A tryptophan on one of the target's helices, together with nearby valine, leucine and proline side chains, marked out a hydrophobic patch bordered by lysines and a polar loop. The target was a Rap1a immunity protein domain-containing protein from Sphingopyxis, possibly a single domain of it, and the binder was a nanobody. All structures and binding outcomes here were computed, and none was measured.

Target sequence: MSVAAFLARAASVERLGPLALATPQGHRLKSEVIAAGKRYKARIDAQRKAGRKTTSCPPETGTLTPDQWLAHLRSYPAAARRSVSINTAFDALMKKRYPCPA

Starting nanobody: QVQLQESGGGLVQPGGSLRLSCAASGFFFDFTAMYWVRQAPEKGLEWVSTIKFFDDKTYYADSVKGRFTVSRDNAKNTLYLQMNSLKPEDAAQYYCAKNAPRPYSPDLAYRGQGTQVTVSS

Co-folded model of the target and the binder:
Amino acid sequence: MSVAAFLARAASVERLGPLALATPQGHRLKSEVIAAGKRYKARIDAQRKAGRKTTSCPPETGTLTPDQWLAHLRSYPAAARRSVSINTAFDALMKKRYPCPA
Amino acid sequence: QVQLQESGGGLVQPGGSLRLSCAASGFFFDFTAMYWVRQAPEKGLEWVSTIKFFDDKTYYADSVKGRFTVSRDNAKNTLYLQMNSLKPEDAAQYYCAKNAPRPYSPDLAYRGQGTQVTVSS
């Protein structure tokens, strides 16, 4: 799923009102973010197992909110959104929030 | 909005078991470190257990190691605490919490209302 596709579906879900995340449509969008996060974790785990420097350094504690995720996706220029997957966007968010020490 | 709701407390005999649940909403549960803490009457909050943000590693206070198991079901946005071999000193109000500044020193910006565990002979 591209950033553009995610944002378009998120806009449709937001029109459902304050309980939008409780709807089946909201649950499906949440599942896409969870899947992107699991793919990111698998890449980090593989990098660590191989003894390589990881692309980002997530802390042992923390949280991610829907507002933080959407703000990150909206930071992409409109022209780029069709070309960026939410998997790539998730990796970029983690690199931005949790850079590894030099 | 962040919401946490504990349940599953009750009255048990020493050596008994309970399973606590914590229903969570308003954040990406899979990507959040979660905590169990407890408070006995006239005592401060005591850290019980942690399940970590990213790798689901679990940690326990020494007083509960081997008897309690923290887990979560990310599909249901639910945190669990399985409590076995319960002792009178385990009697407390139990809270779940999200996100703390340190793994073993929870600063509970967000916690639920709690669920009471009572252990009596």

Residues were numbered sequentially along each chain, not by an antibody scheme. At the start, the binder's CDR1 lay across the patch around that tryptophan, target W69, while CDR2 met target Y40, K41 and the loop from E60 to G62. Binder framework residue N77 formed a hydrogen bond with target K30.

The first candidate, F28D in CDR1, was predicted to weaken binding. Binder F28 had rested against target V33, L64, T65, P66 and W69, with a hydrogen bond between its backbone and that of L64. The aspartate variant could not be placed reliably, plausibly because a small charged group is a poor partner for a nonpolar surface.

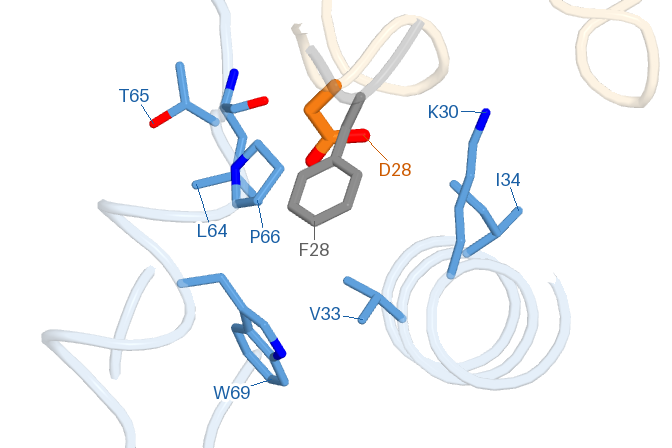
F28D is shown near target V33, L64, P66 and W69, with the old side chain gray, the new one orange and target residues blue. The close-ups each come from a single predicted structure, whose polar contacts are dashed; only those that persist from model to model count as bonds in the text.

F28T, at the same position, was inferior by the score. Threonine is uncharged but has only a methyl group to offer where the ring had spanned target V33, P66 and W69, and no dependable binding geometry emerged.

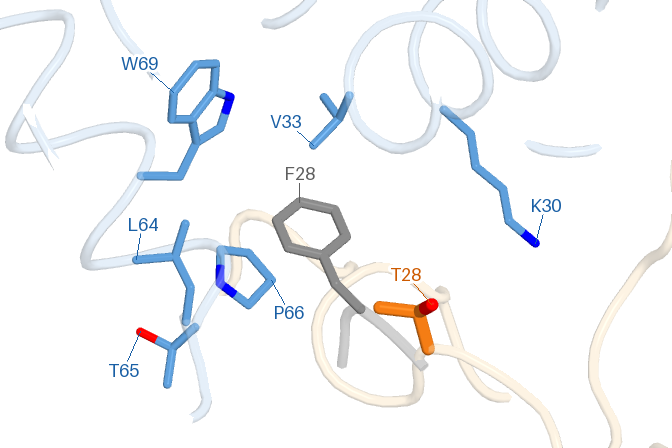
F28T is shown with target V33, L64, P66 and W69.

For D30V in CDR1, the predicted effect was negative. Binder D30 had lain against target I34, which might seem a natural partner for valine, yet the variant's position on the target was uncertain. The acid may have been useful near the lysines of that target helix, although it had formed no salt bridge.

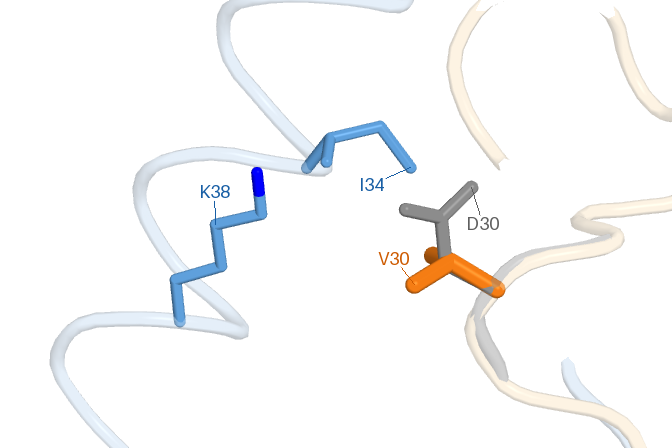
D30V is shown beside target I34 and K38.

D30S was predicted to weaken binding as well. Serine kept a polar group at the position that had touched target I34, but gave no trustworthy complex. Taken with the valine result, this suggested that aspartate's charge or shape mattered more than polarity alone.

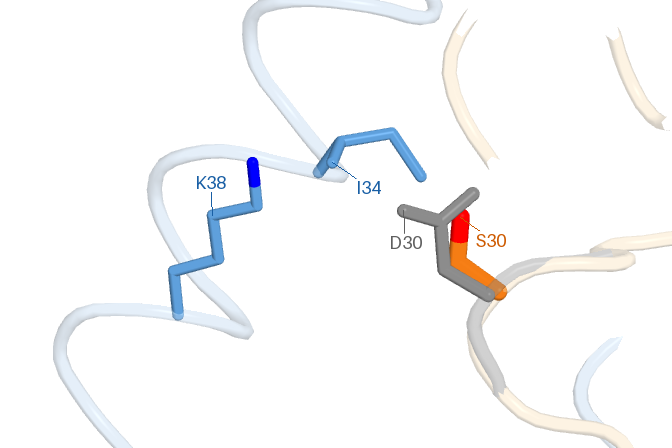
D30S is shown beside target I34 and K38.

The swap F28L scored as inferior to the starting design, which remained the running best. Leucine preserved the hydrophobic character facing target V33, L64 and W69, but the binder again lacked a settled placement. All three replacements were consistent with a need for a broad, flat aromatic ring here.

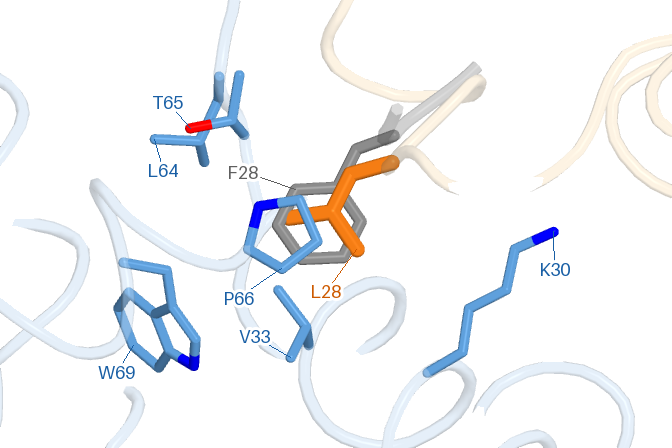
F28L is shown with target V33, L64, P66 and W69.

Y35W in CDR1 left predicted binding about the same and was not kept. The tyrosine had only grazed target T61, whereas the larger indole packed against it, and binder F53 gained a contact with target Y98. The added contact brought no evident benefit.

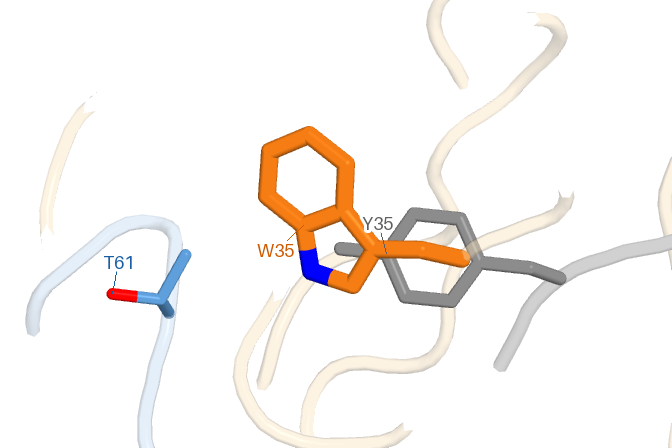
Y35W is shown next to target T61.

F53P in CDR2 was predicted to strengthen binding and became the running best. Binder F53 had made a backbone hydrogen bond with target E60 and leaned on T61 and G62, while proline made no lasting contact. Binder A33 also lost its contacts with target T61 and G62, and binder F54 left target Y40. These losses did not explain the gain; proline's restricted backbone may have favored a suitable loop shape.

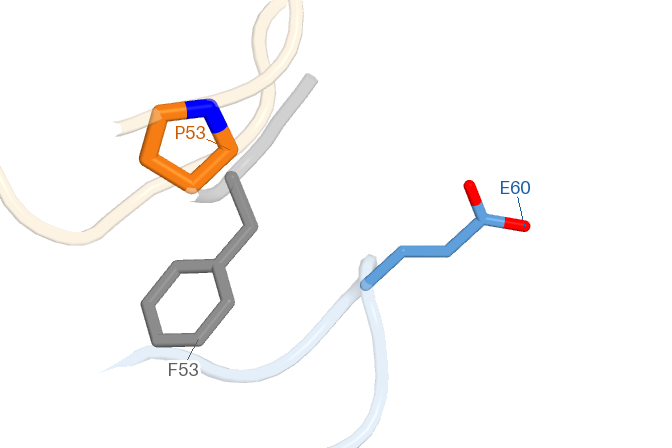
F53P is shown near target E60.

The predicted effect of F27I in CDR1 was negative. Both side chains only skimmed the target from T63 to P66, so the contacts offered no explanation. The ring may have helped to support the loop that presented binder F28.

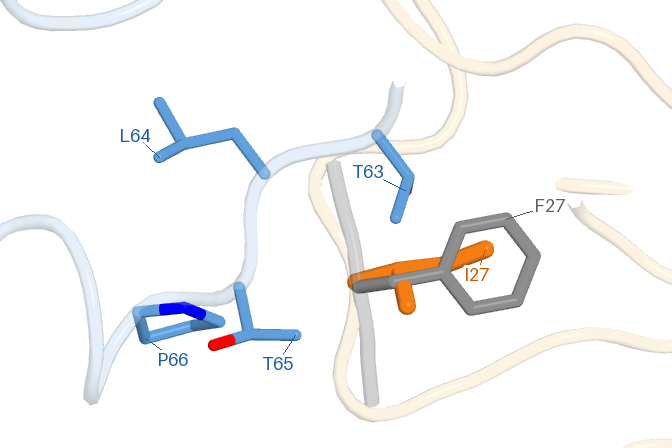
F27I is shown along target T63, L64, T65 and P66.

Y59K in CDR2 was level with the running best by the score and was set aside. Neither tyrosine nor lysine engaged the target consistently, which probably explained why exchanging a ring for a positive charge mattered so little.

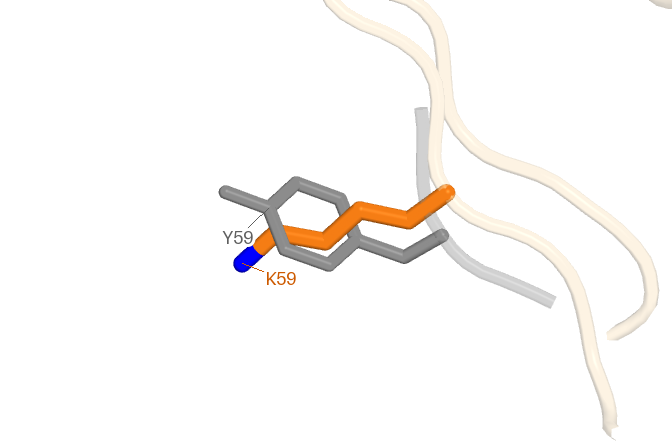
Y59K is shown with no target residue close enough to be drawn.

K52R, also in CDR2, was predicted to weaken binding. Arginine retained the lysine's packing and salt bridge with target E60. Binder A33 regained its backbone hydrogen bond to target G62, and binder F54 again touched target Y40. Nothing in these contacts accounted for the decline, though the bulkier guanidinium group may have fitted less comfortably.

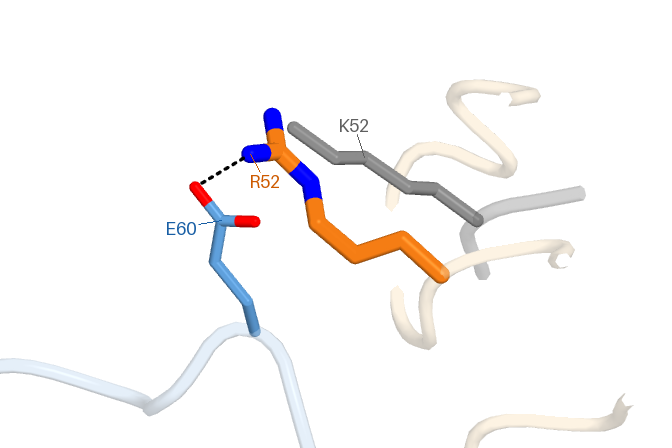
K52R is shown with target E60.

With A100Y in CDR3, the predicted effect was neutral, and alanine stayed. Like alanine, tyrosine made only glancing contact with target T61, so the large ring appeared to be accommodated without finding a partner.

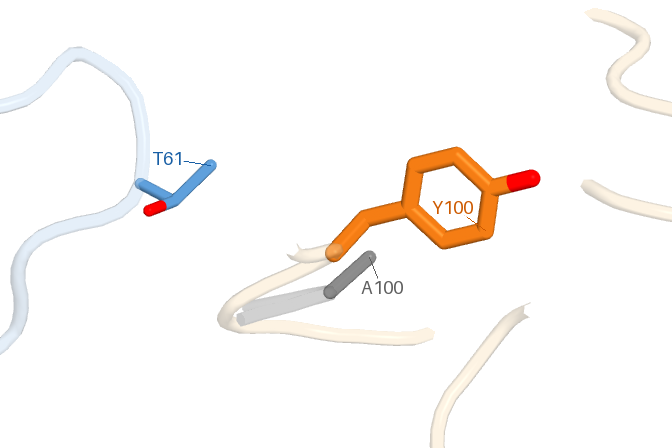
A100Y is shown near target T61.

F31V in CDR1 was far inferior by the score. Binder F31 had covered target V33, I34 and G37 and reached L64 and F90; with valine, no reliable arrangement of the complex was found. Glycine leaves a hollow on a helix surface, and valine was probably too short to fill the space that the ring had occupied beside target G37.

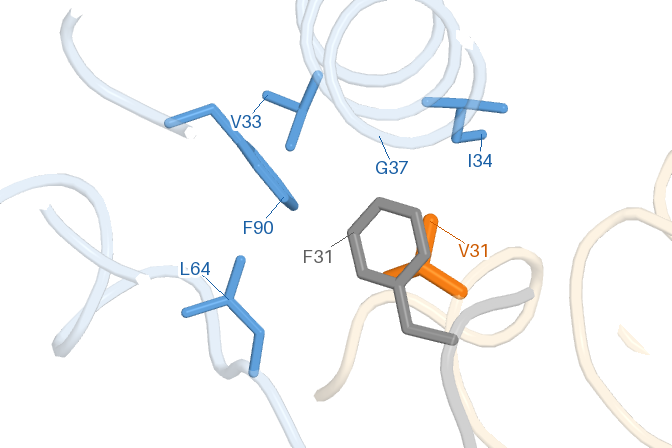
F31V is shown among target V33, I34, G37, L64 and F90.

G26I, at the start of CDR1, was predicted to weaken binding greatly. The glycine had merely brushed target T65 and P66, yet the isoleucine variant could not be positioned with confidence. Glycine permits backbone angles that a branched residue resists, so the swap may have distorted the loop carrying binder F28 and F31.

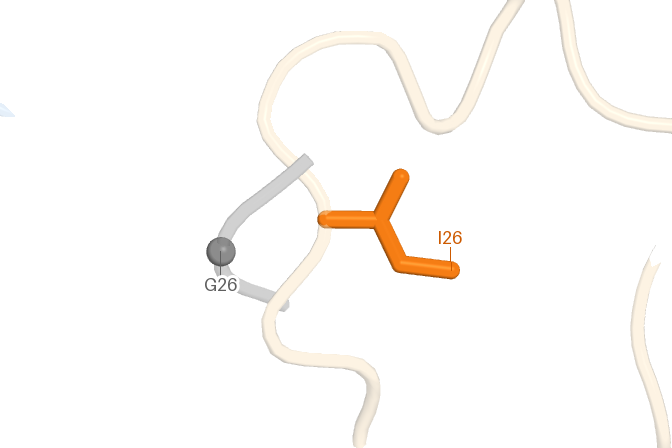
G26I is shown with no target residue close enough to be drawn.

P53H had a negative predicted effect. Where proline had held no stable contact, histidine lay against target E60 and T61, and binder A33 recovered its packing on T61. As with phenylalanine, a residue that touched more of the target fared worse than proline, in keeping with a role in loop shape.

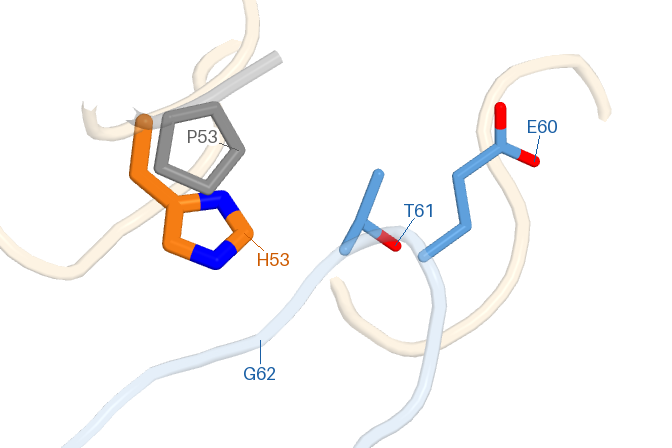
P53H is shown with target E60, T61 and G62.

P101D in CDR3 was superior by the score and was carried forward alongside F53P. The proline had no consistent partner, whereas aspartate touched target T63, formed a hydrogen bond with Q68 and made a salt bridge with R97. Binder N99 also gained a hydrogen bond to target T61. A carboxylate seemed well matched to this polar edge of the site, where an amide and an arginine could both donate hydrogen bonds.

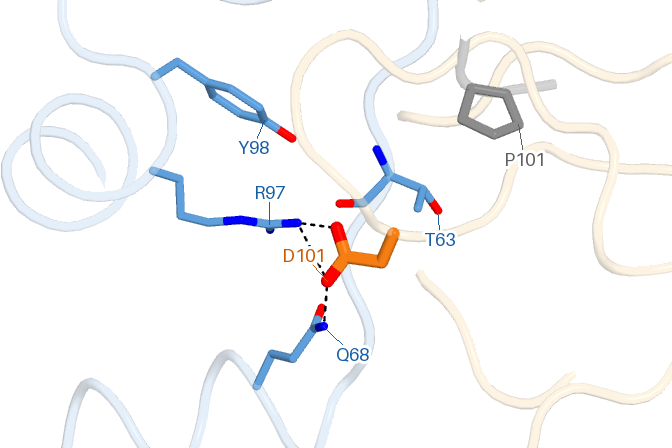
P101D is shown with target T63, Q68, R97 and Y98.

K52R, tried on this new running best, was again predicted to weaken binding. The packing and salt bridge with target E60 persisted, binder A33 bonded to the backbone of target G62, and binder F54 gained contact with target G37. The contacts still gave no reason, but the preference for lysine now held in two backgrounds.

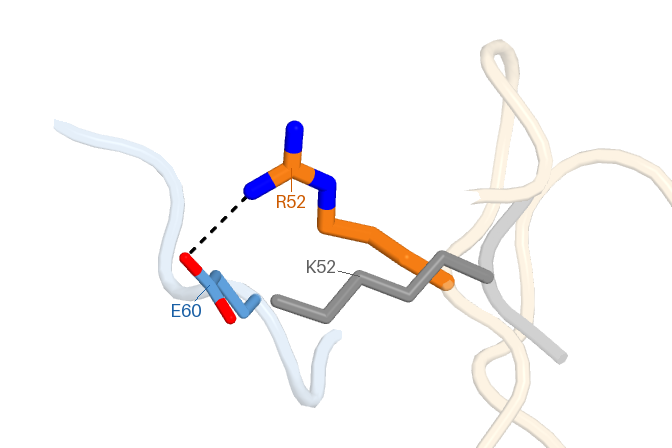
K52R is shown beside target E60.

For P53E, the predicted effect was strongly negative. Proline had lightly touched target E60 in the running best, while glutamate lay against target K41. Binder D56 gained a salt bridge with that lysine, binder Y35 packed on target T61, and binder D101 formed a hydrogen bond with target Y98, while binder T32 lost its packing on target T63. The gains may have been outweighed by the loss of proline's rigidity and by a negative charge near target E60.

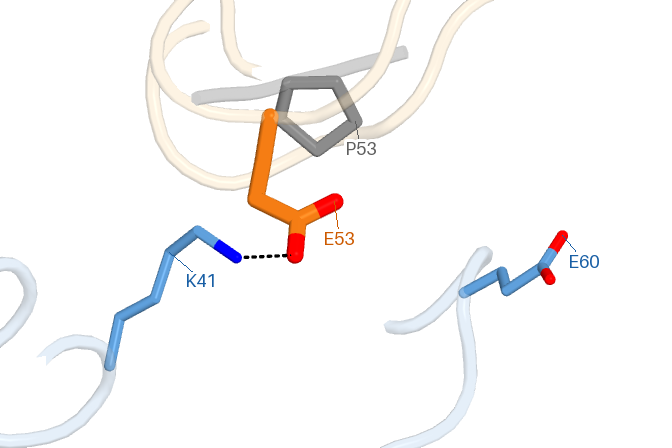
P53E is shown with target K41 and E60.

A100G was predicted to strengthen binding and joined the running best. Alanine had made slight contact with target T63, and glycine stayed at the margin of T61 and T63. Around it, binder K98 gained a hydrogen bond to target T63 and binder P106 settled against target T61, while binder T32 lost its packing on T63 and binder N99 its hydrogen bond to T61. Because tyrosine had earlier been tolerated here, backbone freedom seemed a likelier cause than relief of crowding.

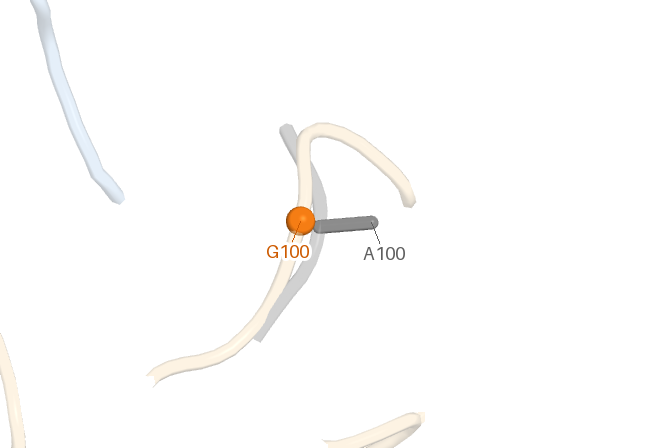
A100G is shown with no target residue close enough to be drawn.

P106T in CDR3 made no appreciable difference to predicted binding and was not retained. Threonine gave up the proline's contact with target T61, and the hydrogen bond from binder K98 to target T63 disappeared. Binder T32 regained packing on target T63, binder N99 traded packing on target T61 for a hydrogen bond to its backbone, and the bond between binder D101 and target Q68 became one involving backbone. These exchanges apparently cancelled out.

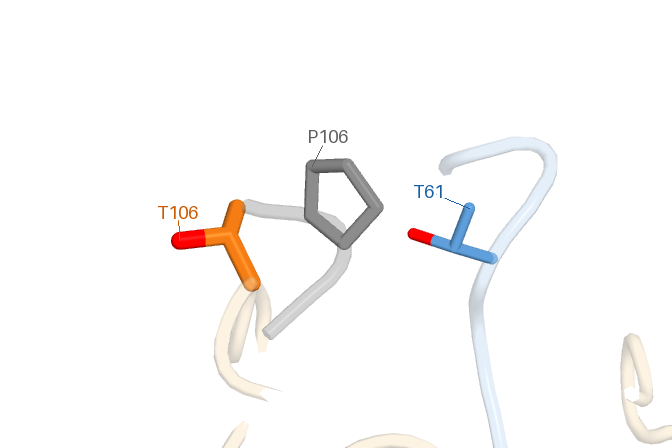
P106T is shown near target T61.

The best design overall combined F53P, P101D and A100G. It was far superior to the start by the score, and its interface was predicted with moderate confidence.

Final nanobody: QVQLQESGGGLVQPGGSLRLSCAASGFFFDFTAMYWVRQAPEKGLEWVSTIKPFDDKTYYADSVKGRFTVSRDNAKNTLYLQMNSLKPEDAAQYYCAKNGDRPYSPDLAYRGQGTQVTVSS

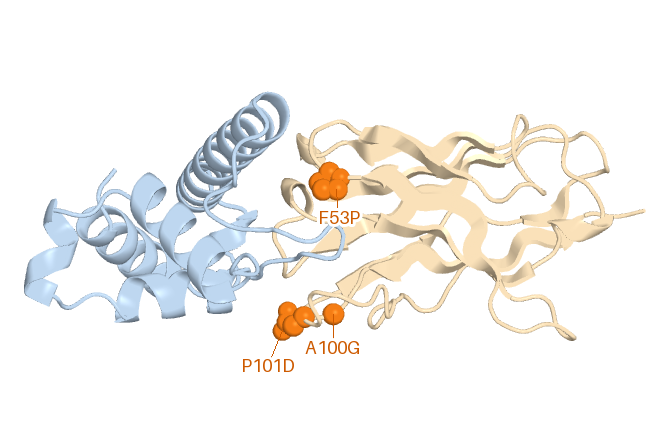
The final complex is shown with the target pale blue, the binder pale orange and the side chains that differ from the start as orange spheres.

The predictions favored aromatic rings at binder F28 and F31, covering the target's hydrophobic surface of V33, I34, L64, P66, W69 and F90, with binder D30 beside target I34. They also favored complementary charges around that patch: lysine at binder position 52 for target E60, and aspartate at 101 for target Q68 and R97. Glycine at binder positions 26 and 100 and proline at 53 were preferred despite little direct contact, probably for their effects on loop shape. Binder T32, F54 and N77 also met the target, at T63, K38/K41 and K30 respectively, but were never varied.

The swaps to avoid, by these predictions, were smaller non-aromatic residues at binder positions 27, 28 and 31, valine or serine at 30, a bulky branched residue at 26, arginine at 52, and histidine or especially glutamate at 53. The swaps tried at 35, 59 and 106 made little difference, and extra contacts alone were a poor guide to stronger predicted binding.